The target is a cold-shock protein from Planococcaceae.

Target sequence: MSDEVLSGEGKVKWFDGDKGYGYITAPDGEEFFVETISINMDLGVLVPGQEVKFNIVEGNPERERIATNVTMKF

Starting antibody Fv, with VH and VL each numbered sequentially: VH: QVQLVQSGAEVKKPGASVKVSCKAFGYTFTSSEIHWVRQAPGQGLEWVGWIIPGNGYTTYAQKFQGRVTMTRDTSISTAYMELSRLRSDDTAVYYCARGNTKTHAIGIWGQGTMVTVSS VL: DIQMTQSPSSVSASVGDRVTIACRASESIGDDLNWYQQRPGKAPQLLIYAASTLQSGVPSRFSGSGSGTDFTLTINSLQPEDFATYYCQQDMQPPLTFGGGTKLEIK

This is the structural model for those sequences.
Amino acid sequence: MSDEVLSGEGKVKWFDGDKGYGYITAPDGEEFFVETISINMDLGVLVPGQEVKFNIVEGNPERERIATNVTMKF
Amino acid sequence: QVQLVQSGAEVKKPGASVKVSCKAFGYTFTSSEIHWVRQAPGQGLEWVGWIIPGNGYTTYAQKFQGRVTMTRDTSISTAYMELSRLRSDDTAVYYCARGNTKTHAIGIWGQGTMVTVSS
Amino acid sequence: DIQMTQSPSSVSASVGDRVTIACRASESIGDDLNWYQQRPGKAPQLLIYAASTLQSGVPSRFSGSGSGTDFTLTINSLQPEDFATYYCQQDMQPPLTFGGGTKLEIK
Repeated sequence: MSDEVLSGEGKVKWFDGDKGYGYITAPDGEEFFVETISINMDLGVLVPGQEVKFNIVEGNPERERIATNVTMKF
Repeated sequence: QVQLVQSGAEVKKPGASVKVSCKAFGYTFTSSEIHWVRQAPGQGLEWVGWIIPGNGYTTYAQKFQGRVTMTRDTSISTAYMELSRLRSDDTAVYYCARGNTKTHAIGIWGQGTMVTVSS
Repeated sequence: DIQMTQSPSSVSASVGDRVTIACRASESIGDDLNWYQQRPGKAPQLLIYAASTLQSGVPSRFSGSGSGTDFTLTINSLQPEDFATYYCQQDMQPPLTFGGGTKLEIK
């Protein structure tokens, strides 16, 4: 049985560095929840408009999906 | 049916604090953010902030930062907003409201709680 | 903070009229705009989200249009129940600011 990692790309919508969370918007308009622990340590802080890549985790099906291992897209 | 029921009206003196409760019915409380919005008499709507009940994360409008605290108790499906160091211009109806996690549009509103601040 | 400016602040109209209400954002918000109706003494109710999508149960005489910074709410044939105050709101980024409101009154 294959355990494939879901991945995505998007732009940082907003991130509150003091509160430690924010959202990323994918090209199709889907928003992904992101928190500080999920940001690659080299990137540190997200800024609005920054293009990123990430892994997708499905949490509660009634809520937005979660971005993890967030890194810069280049 | 989906419903938000708020605590009753409050009369406070300047310098006091108020804590408004908001109990959710008819949906999974942790599935949606809860917004707090106020409306002074005869005035427009003003966003105070929100809480995400599933994880407790909050965001407050800068105007209220340092005076407002939003909390929740998931065991009783209840959100709270506490506003401290009240002044007369905090007199307003305070609404809690359920947002949609994909759109963040506010679809279900509580009945409102009048908070009057007077000396 | 993204400022939302509504115009006009009030409008008088008759049943059957077509009314438009404008909302302008101080910076681009894409389609992240909501419209609310508030009848006197009542909590607001969502009419339109994502600029143009009608909330379930909202009559088709309501429509929303626009993107970026300029948005319009249109009511194509006013009914007696439509006399209320209307608010736009951006949900692009916190704080999720409202416009100042437009009061729609019977002429």

Every statement about binding is a prediction from a modelled interface, with structures and outcomes computed rather than measured.

The first variant makes the swaps VH S32H and VH T103R, and predicted affinity increases. VH Ser32 only grazes target Arg63, whereas the histidine rests against target Glu62 and hydrogen-bonds to its backbone. VH Thr103 has no steady partner, but the arginine reaches target Gly29 and bonds to its backbone. Longer reach plausibly helps at both sites, and this variant becomes the reference.

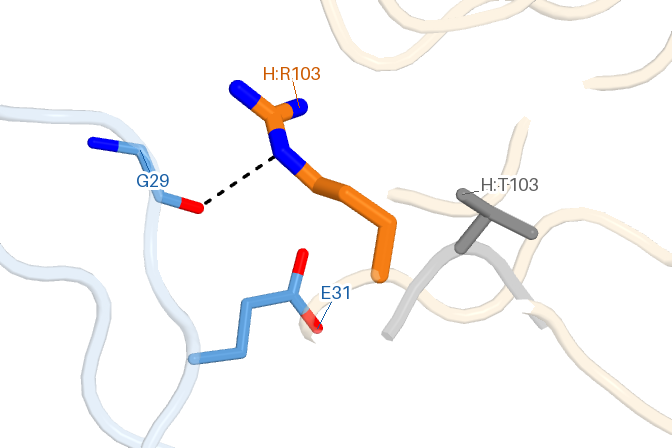
VH T103R near target Gly29 and Glu31, with the old side chain gray, the new one orange and target residues blue. Here and below, any dashes link polar atoms that lie close in one sampled model; only those that persist from model to model count as bonds in the text.

Next, VH K102R is paired with VH H104L. Computed binding goes down sharply. In the reference, VH Lys102 lies against target Glu30, while VH His104 touches target Tyr23 and hydrogen-bonds to target Glu31. A leucine side chain cannot make that bond, a possible cause, though the variant has no reliable pose to inspect.

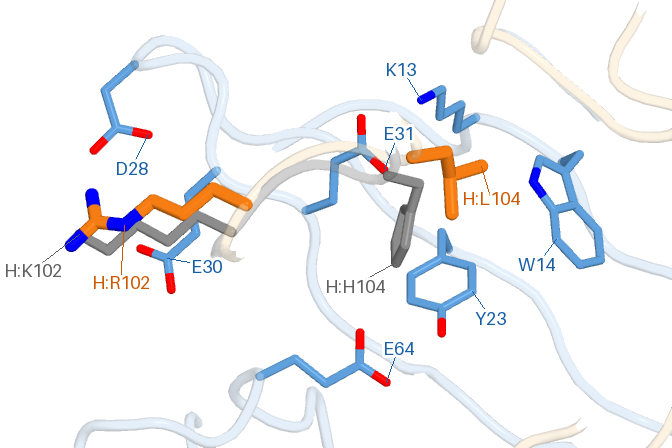
VH K102R and H104L overlaid on the reference pose, near target Tyr23, Glu30 and Glu31.

Combining VH I52W with VH K102H is predicted to destabilize the complex greatly. VH Ile52 fits against target Tyr21 and Phe33, where tryptophan may be too bulky, and histidine would shorten the reach of VH position 102 toward target Glu30. The new contacts cannot be modelled with confidence.

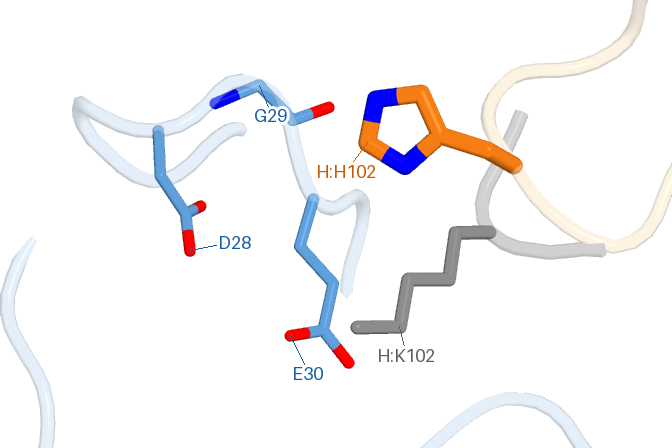
VH K102H overlaid on the reference pose, near target Asp28, Gly29 and Glu30.

With VH Y57L and VL P94S, the modelled interaction gets much weaker. VH Tyr57 normally lies against target Tyr21 and Phe33 and hydrogen-bonds to target Glu35, while VL Pro94 meets target Trp14. No dependable pose emerges, but losing both rings probably leaves these aromatic target residues less well covered.

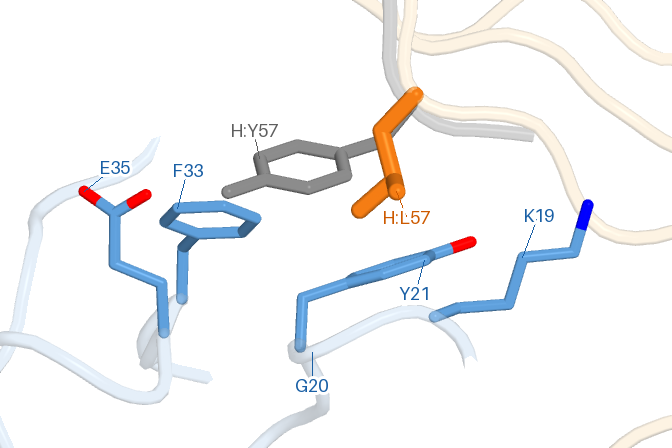
VH Y57L overlaid on the reference pose, near target Tyr21, Phe33 and Glu35.

The swaps VL D32W and VL P94W are predicted to be very harmful. Tryptophan cannot replace the salt bridge from VL Asp32 to target Lys13, and it may crowd target Trp14 where the compact VL Pro94 fits. The variant's placement is uncertain, and the reference stands.

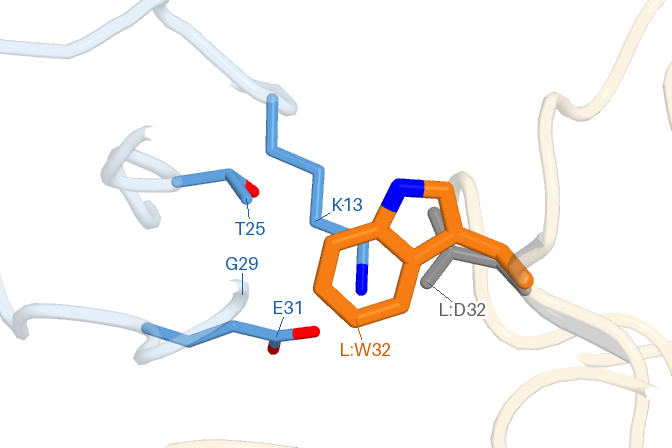
VL D32W overlaid on the reference pose, near target Lys13, Thr25 and Glu31.

When VH T58Q accompanies VL D91N, computed binding goes up. VH Gln58 gives up the threonine's hydrogen bonds to target Lys19. VL Asn91 keeps the aspartate's backbone hydrogen bond to target Lys13 while removing a negative charge near target Glu31, so reduced repulsion is a likely contributor. Elsewhere, VH His32 gains a hydrogen bond to target Glu62, VH Lys102 shifts from target Glu30 to the backbone of target Pro61, and VH Arg103 trades its bond to target Gly29 for a salt bridge with target Glu31. Both swaps enter the reference.

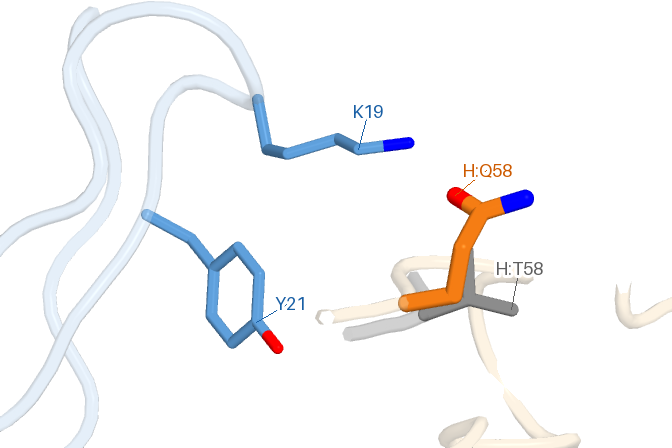
VH T58Q beside target Lys19 and Tyr21.

A variant carrying VH T101P and VL N91D shows decreased predicted affinity. Neither threonine nor proline at VH position 101 makes steady contact here. VL Asp91 only brushes target Lys13, VH Lys102 loses a bond to the backbone of target Arg63, and VH Arg103 loses its salt bridge. Returning an acid to this acidic neighbourhood may be the cost, and neither swap is kept.

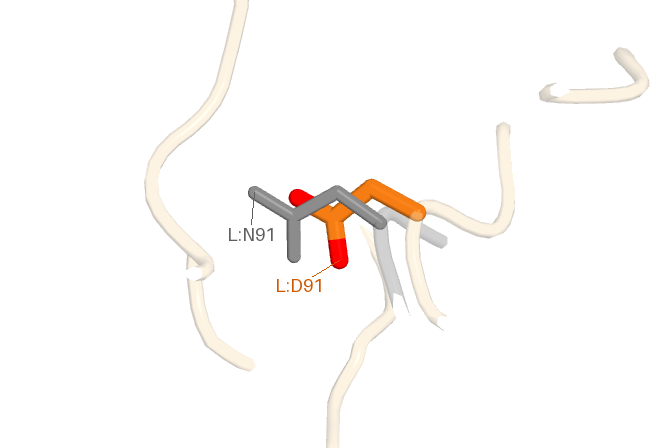
A close-up of VL N91D.

Together, VH S31L, N55V and Y57D are predicted to destabilize the complex severely. In the reference, VH Ser31 hydrogen-bonds to target Asn60 and VH Asn55 skims target Phe33. Aspartate at VH position 57 would remove aromatic packing and put a like charge near target Glu35, although no trustworthy pose confirms this.

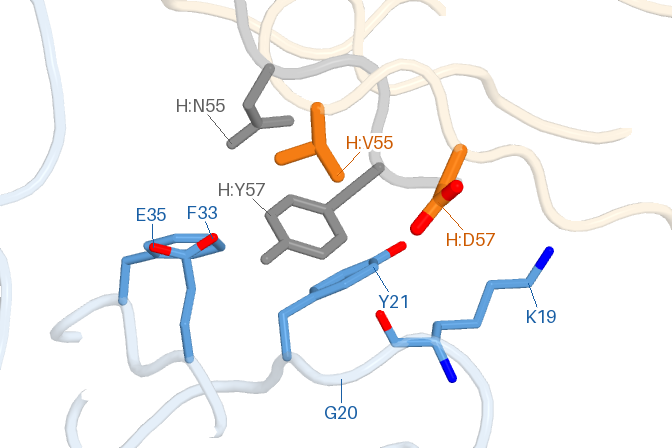
VH Y57D and N55V near target Tyr21, Phe33 and Glu35.

The next variant combines VH E33Y, VH R103S and VL P94L, and predicted affinity decreases steeply. The swaps remove the charges behind two salt bridges, VH Glu33 to target Arg63 and VH Arg103 to target Glu31, along with the proline against target Trp14. Any of these could matter, and the new arrangement is unresolved.

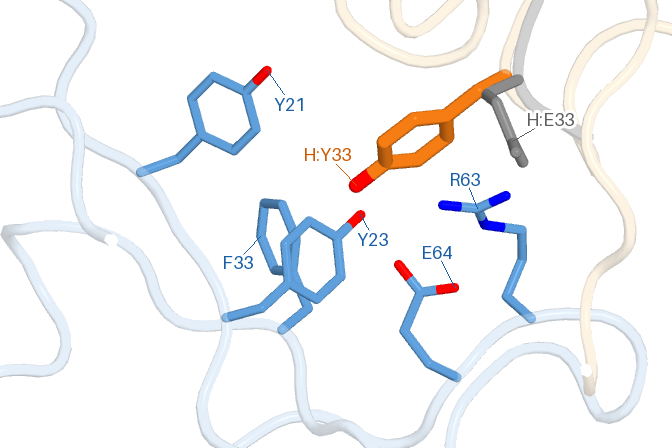
VH E33Y overlaid on the reference pose, near target Tyr23, Arg63 and Glu64.

Pairing VH K102R with VL D32Y makes the modelled interaction much weaker. VH Lys102 bonds to the backbone of target Pro61 and Arg63, whereas the arginine leaves that loop and scarcely reaches target Glu30 and Glu31. VL Tyr32 gains hydrogen bonds to target Thr25 and Glu31 but forfeits the salt bridge to target Lys13. The added contacts apparently cannot repay these losses.

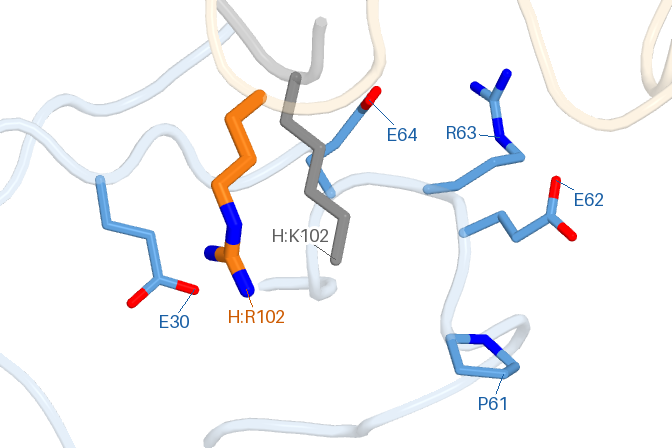
VH K102R near target Glu30, Pro61 and Arg63.

With VH K102R and VL M92L, computed binding goes down. VL Leu92 touches target Lys13 as the methionine does, while VH Arg102 again leaves the loop, settling against target Glu30. As in the preceding variant, VH His32 loses a hydrogen bond and VH Arg103 its salt bridge. This shared pattern implicates VH K102R without isolating it, and the reference is unchanged.

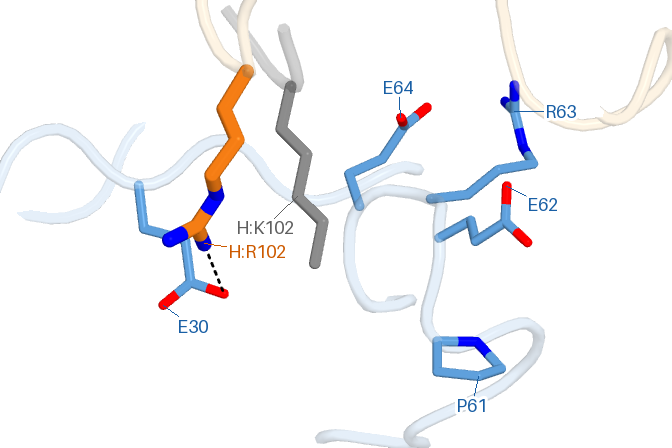
VH K102R with target Glu30 and the target loop from Pro61 to Glu64.

The combination of VH G54R, Q58W and T101P is predicted to stabilize the complex. Where glycine has no steady contact, VH Arg54 forms a salt bridge with target Glu64 and leans on target Ile66. VH Trp58 replaces a glancing contact with packing against target Lys19, and its backbone bonds to target Tyr21. VH Pro101 now meets target Arg63 and Glu64, suggesting that its role depends on the accompanying swaps. VH Ser31 and His32 lose hydrogen bonds, while VH Lys102 returns to target Glu30 and Glu31. All three swaps join the reference, with their individual shares unknown.

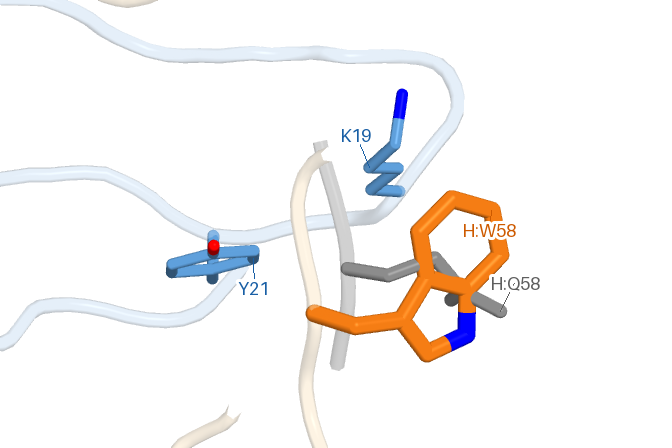
VH Q58W beside target Lys19 and Tyr21.

Introducing VH R54Q and VL N91F is predicted to be strongly harmful. Glutamine lacks the charge to pair with target Glu64, and phenylalanine may fit poorly in the polar site beside target Lys13. Both readings rest on the reference, since the variant cannot be placed reliably.

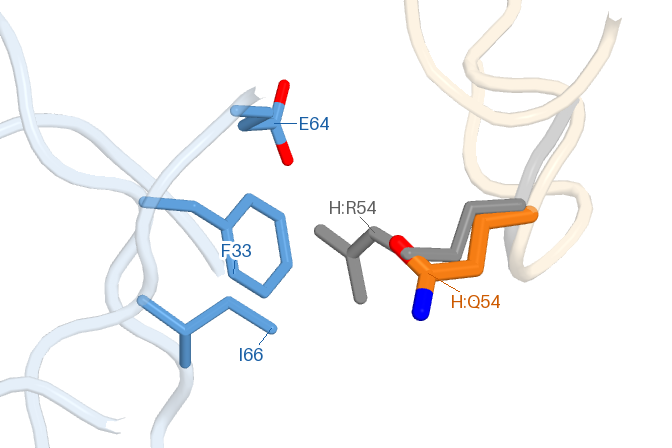
VH R54Q overlaid on the reference pose, near target Phe33, Glu64 and Ile66.

For VH I52W with VL D32W, predicted affinity decreases greatly. No convincing pose results, as in the earlier variants containing either swap. Crowding at target Tyr21 and Phe33 and loss of the salt bridge to target Lys13 remain plausible causes.

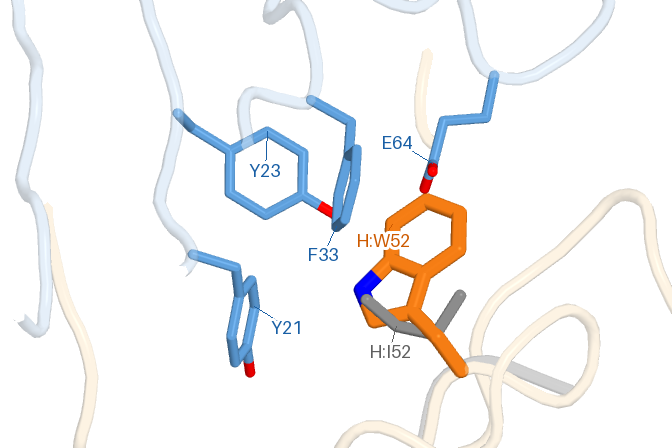
VH I52W overlaid on the reference pose, near target Tyr21, Tyr23 and Phe33.

The swaps VH R54G, W58T and R103T restore three starting residues, and computed binding goes far down. VH Thr58 hydrogen-bonds to target Lys19 in place of the tryptophan's packing, but VH Gly54 and Thr103 have no steady partners. The arginines' contacts with target Glu64, Ile66 and Gly29 vanish, consistent with a need for reach and positive charge.

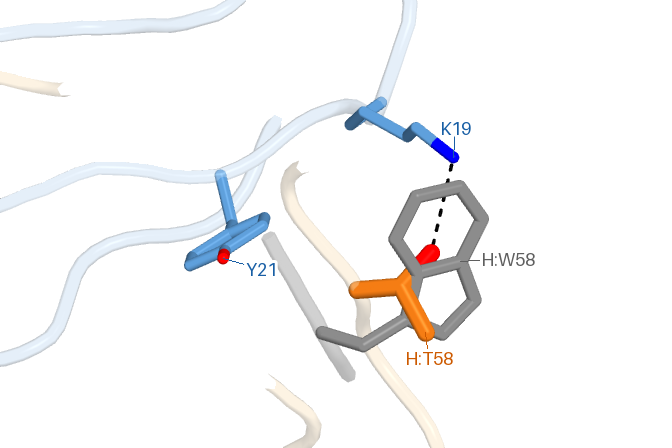
VH W58T beside target Lys19 and Tyr21.

With VH K102N, VH R103K and VL D32N, the modelled interaction gets far weaker. Asparagine at VH position 102 may be too short to span target Glu30 and Pro61, and VH Lys103 may not reproduce the bond to target Gly29. VL Asn32 would ease repulsion from target Glu31 but sacrifice the salt bridge to target Lys13. The pose is too uncertain to separate these effects.

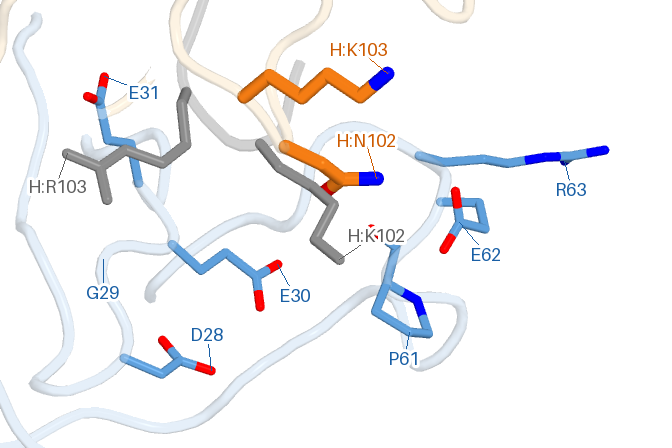
VH K102N and R103K overlaid on the reference pose, near target Gly29, Glu30 and Pro61.

VH R54Y together with VH N55Q is predicted to be harmful. VH Tyr54 rests on target Arg63 instead of pairing with target Glu64, while VH Gln55 makes fuller contact with target Phe33 than the asparagine does. VH Trp58 also loses its backbone bond to target Tyr21. The lost polar contacts seem to outweigh the new packing, so the reference stays.

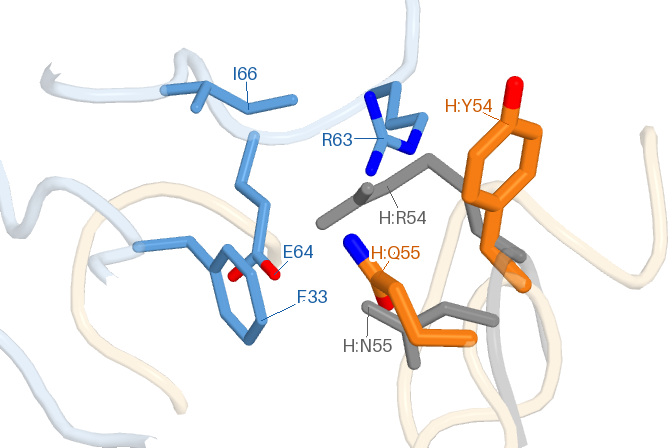
VH R54Y and N55Q near target Phe33, Arg63, Glu64 and Ile66.

Combining VH W58Y, VH H104R and VL N91Q sends computed binding sharply down. Tyrosine offers target Lys19 a smaller ring, arginine may overfill the histidine's place against target Tyr23 and Glu31, and glutamine lengthens the side chain near target Lys13. Without a credible pose, these explanations remain tentative.

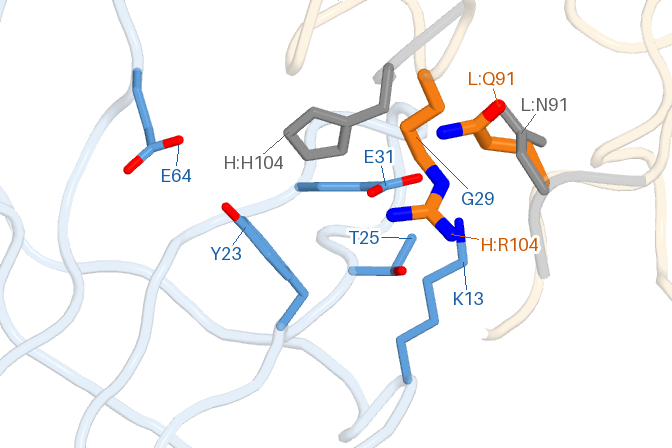
VH H104R and VL N91Q overlaid on the reference pose, near target Lys13, Tyr23 and Glu31.

The best design overall carries VH S32H, G54R, T58W, T101P and T103R with VL D91N. Its predicted binding is far stronger than that of the start, and its interface is modelled with moderate confidence.

Its sequence: VH: QVQLVQSGAEVKKPGASVKVSCKAFGYTFTSHEIHWVRQAPGQGLEWVGWIIPRNGYWTYAQKFQGRVTMTRDTSISTAYMELSRLRSDDTAVYYCARGNPKRHAIGIWGQGTMVTVSS VL: DIQMTQSPSSVSASVGDRVTIACRASESIGDDLNWYQQRPGKAPQLLIYAASTLQSGVPSRFSGSGSGTDFTLTINSLQPEDFATYYCQQNMQPPLTFGGGTKLEIK

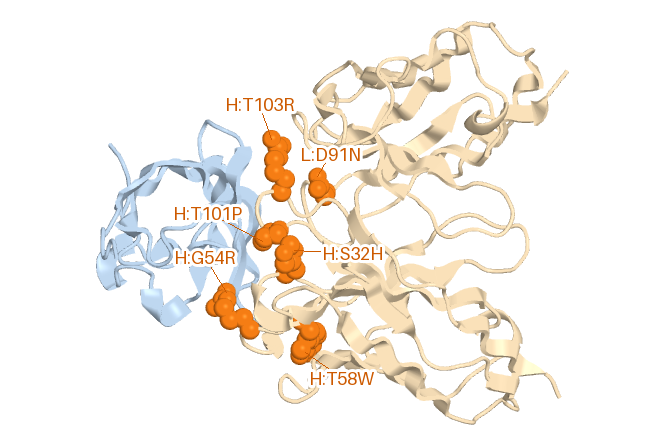
The whole complex, with the target pale blue, the binder pale orange and side chains that differ from the start as orange spheres.

The predictions favor a binder that covers the target's aromatic residues Trp14, Tyr21, Tyr23 and Phe33 with closely fitting side chains. VH Trp50, Tyr57 and His104 supply rings that also hydrogen-bond, VH Ile52 and VL Gln93 and Pro94 add packing, and VH Thr59 bonds to target Tyr21. At the edges, VH Trp58 offers target Lys19 a broad ring, and VH Pro101 sits against target Arg63 and Glu64.

Around this core, the predictions favor charges matched to their neighbours: VH Arg54 for target Glu64, VH Lys102 and Arg103 along target Gly29 to Glu31, VL Asp32 for target Lys13, and neutral VL Asn91 near target Glu31. They argue against extra bulk at VH position 52 or VL position 91, removing the charge of VH Arg54 or VL Asp32, and replacing VH Tyr57, VH His104 or VL Pro94. Even arginine appears a poor substitute for VH Lys102. Because every variant combines swaps, each of these preferences is an inference.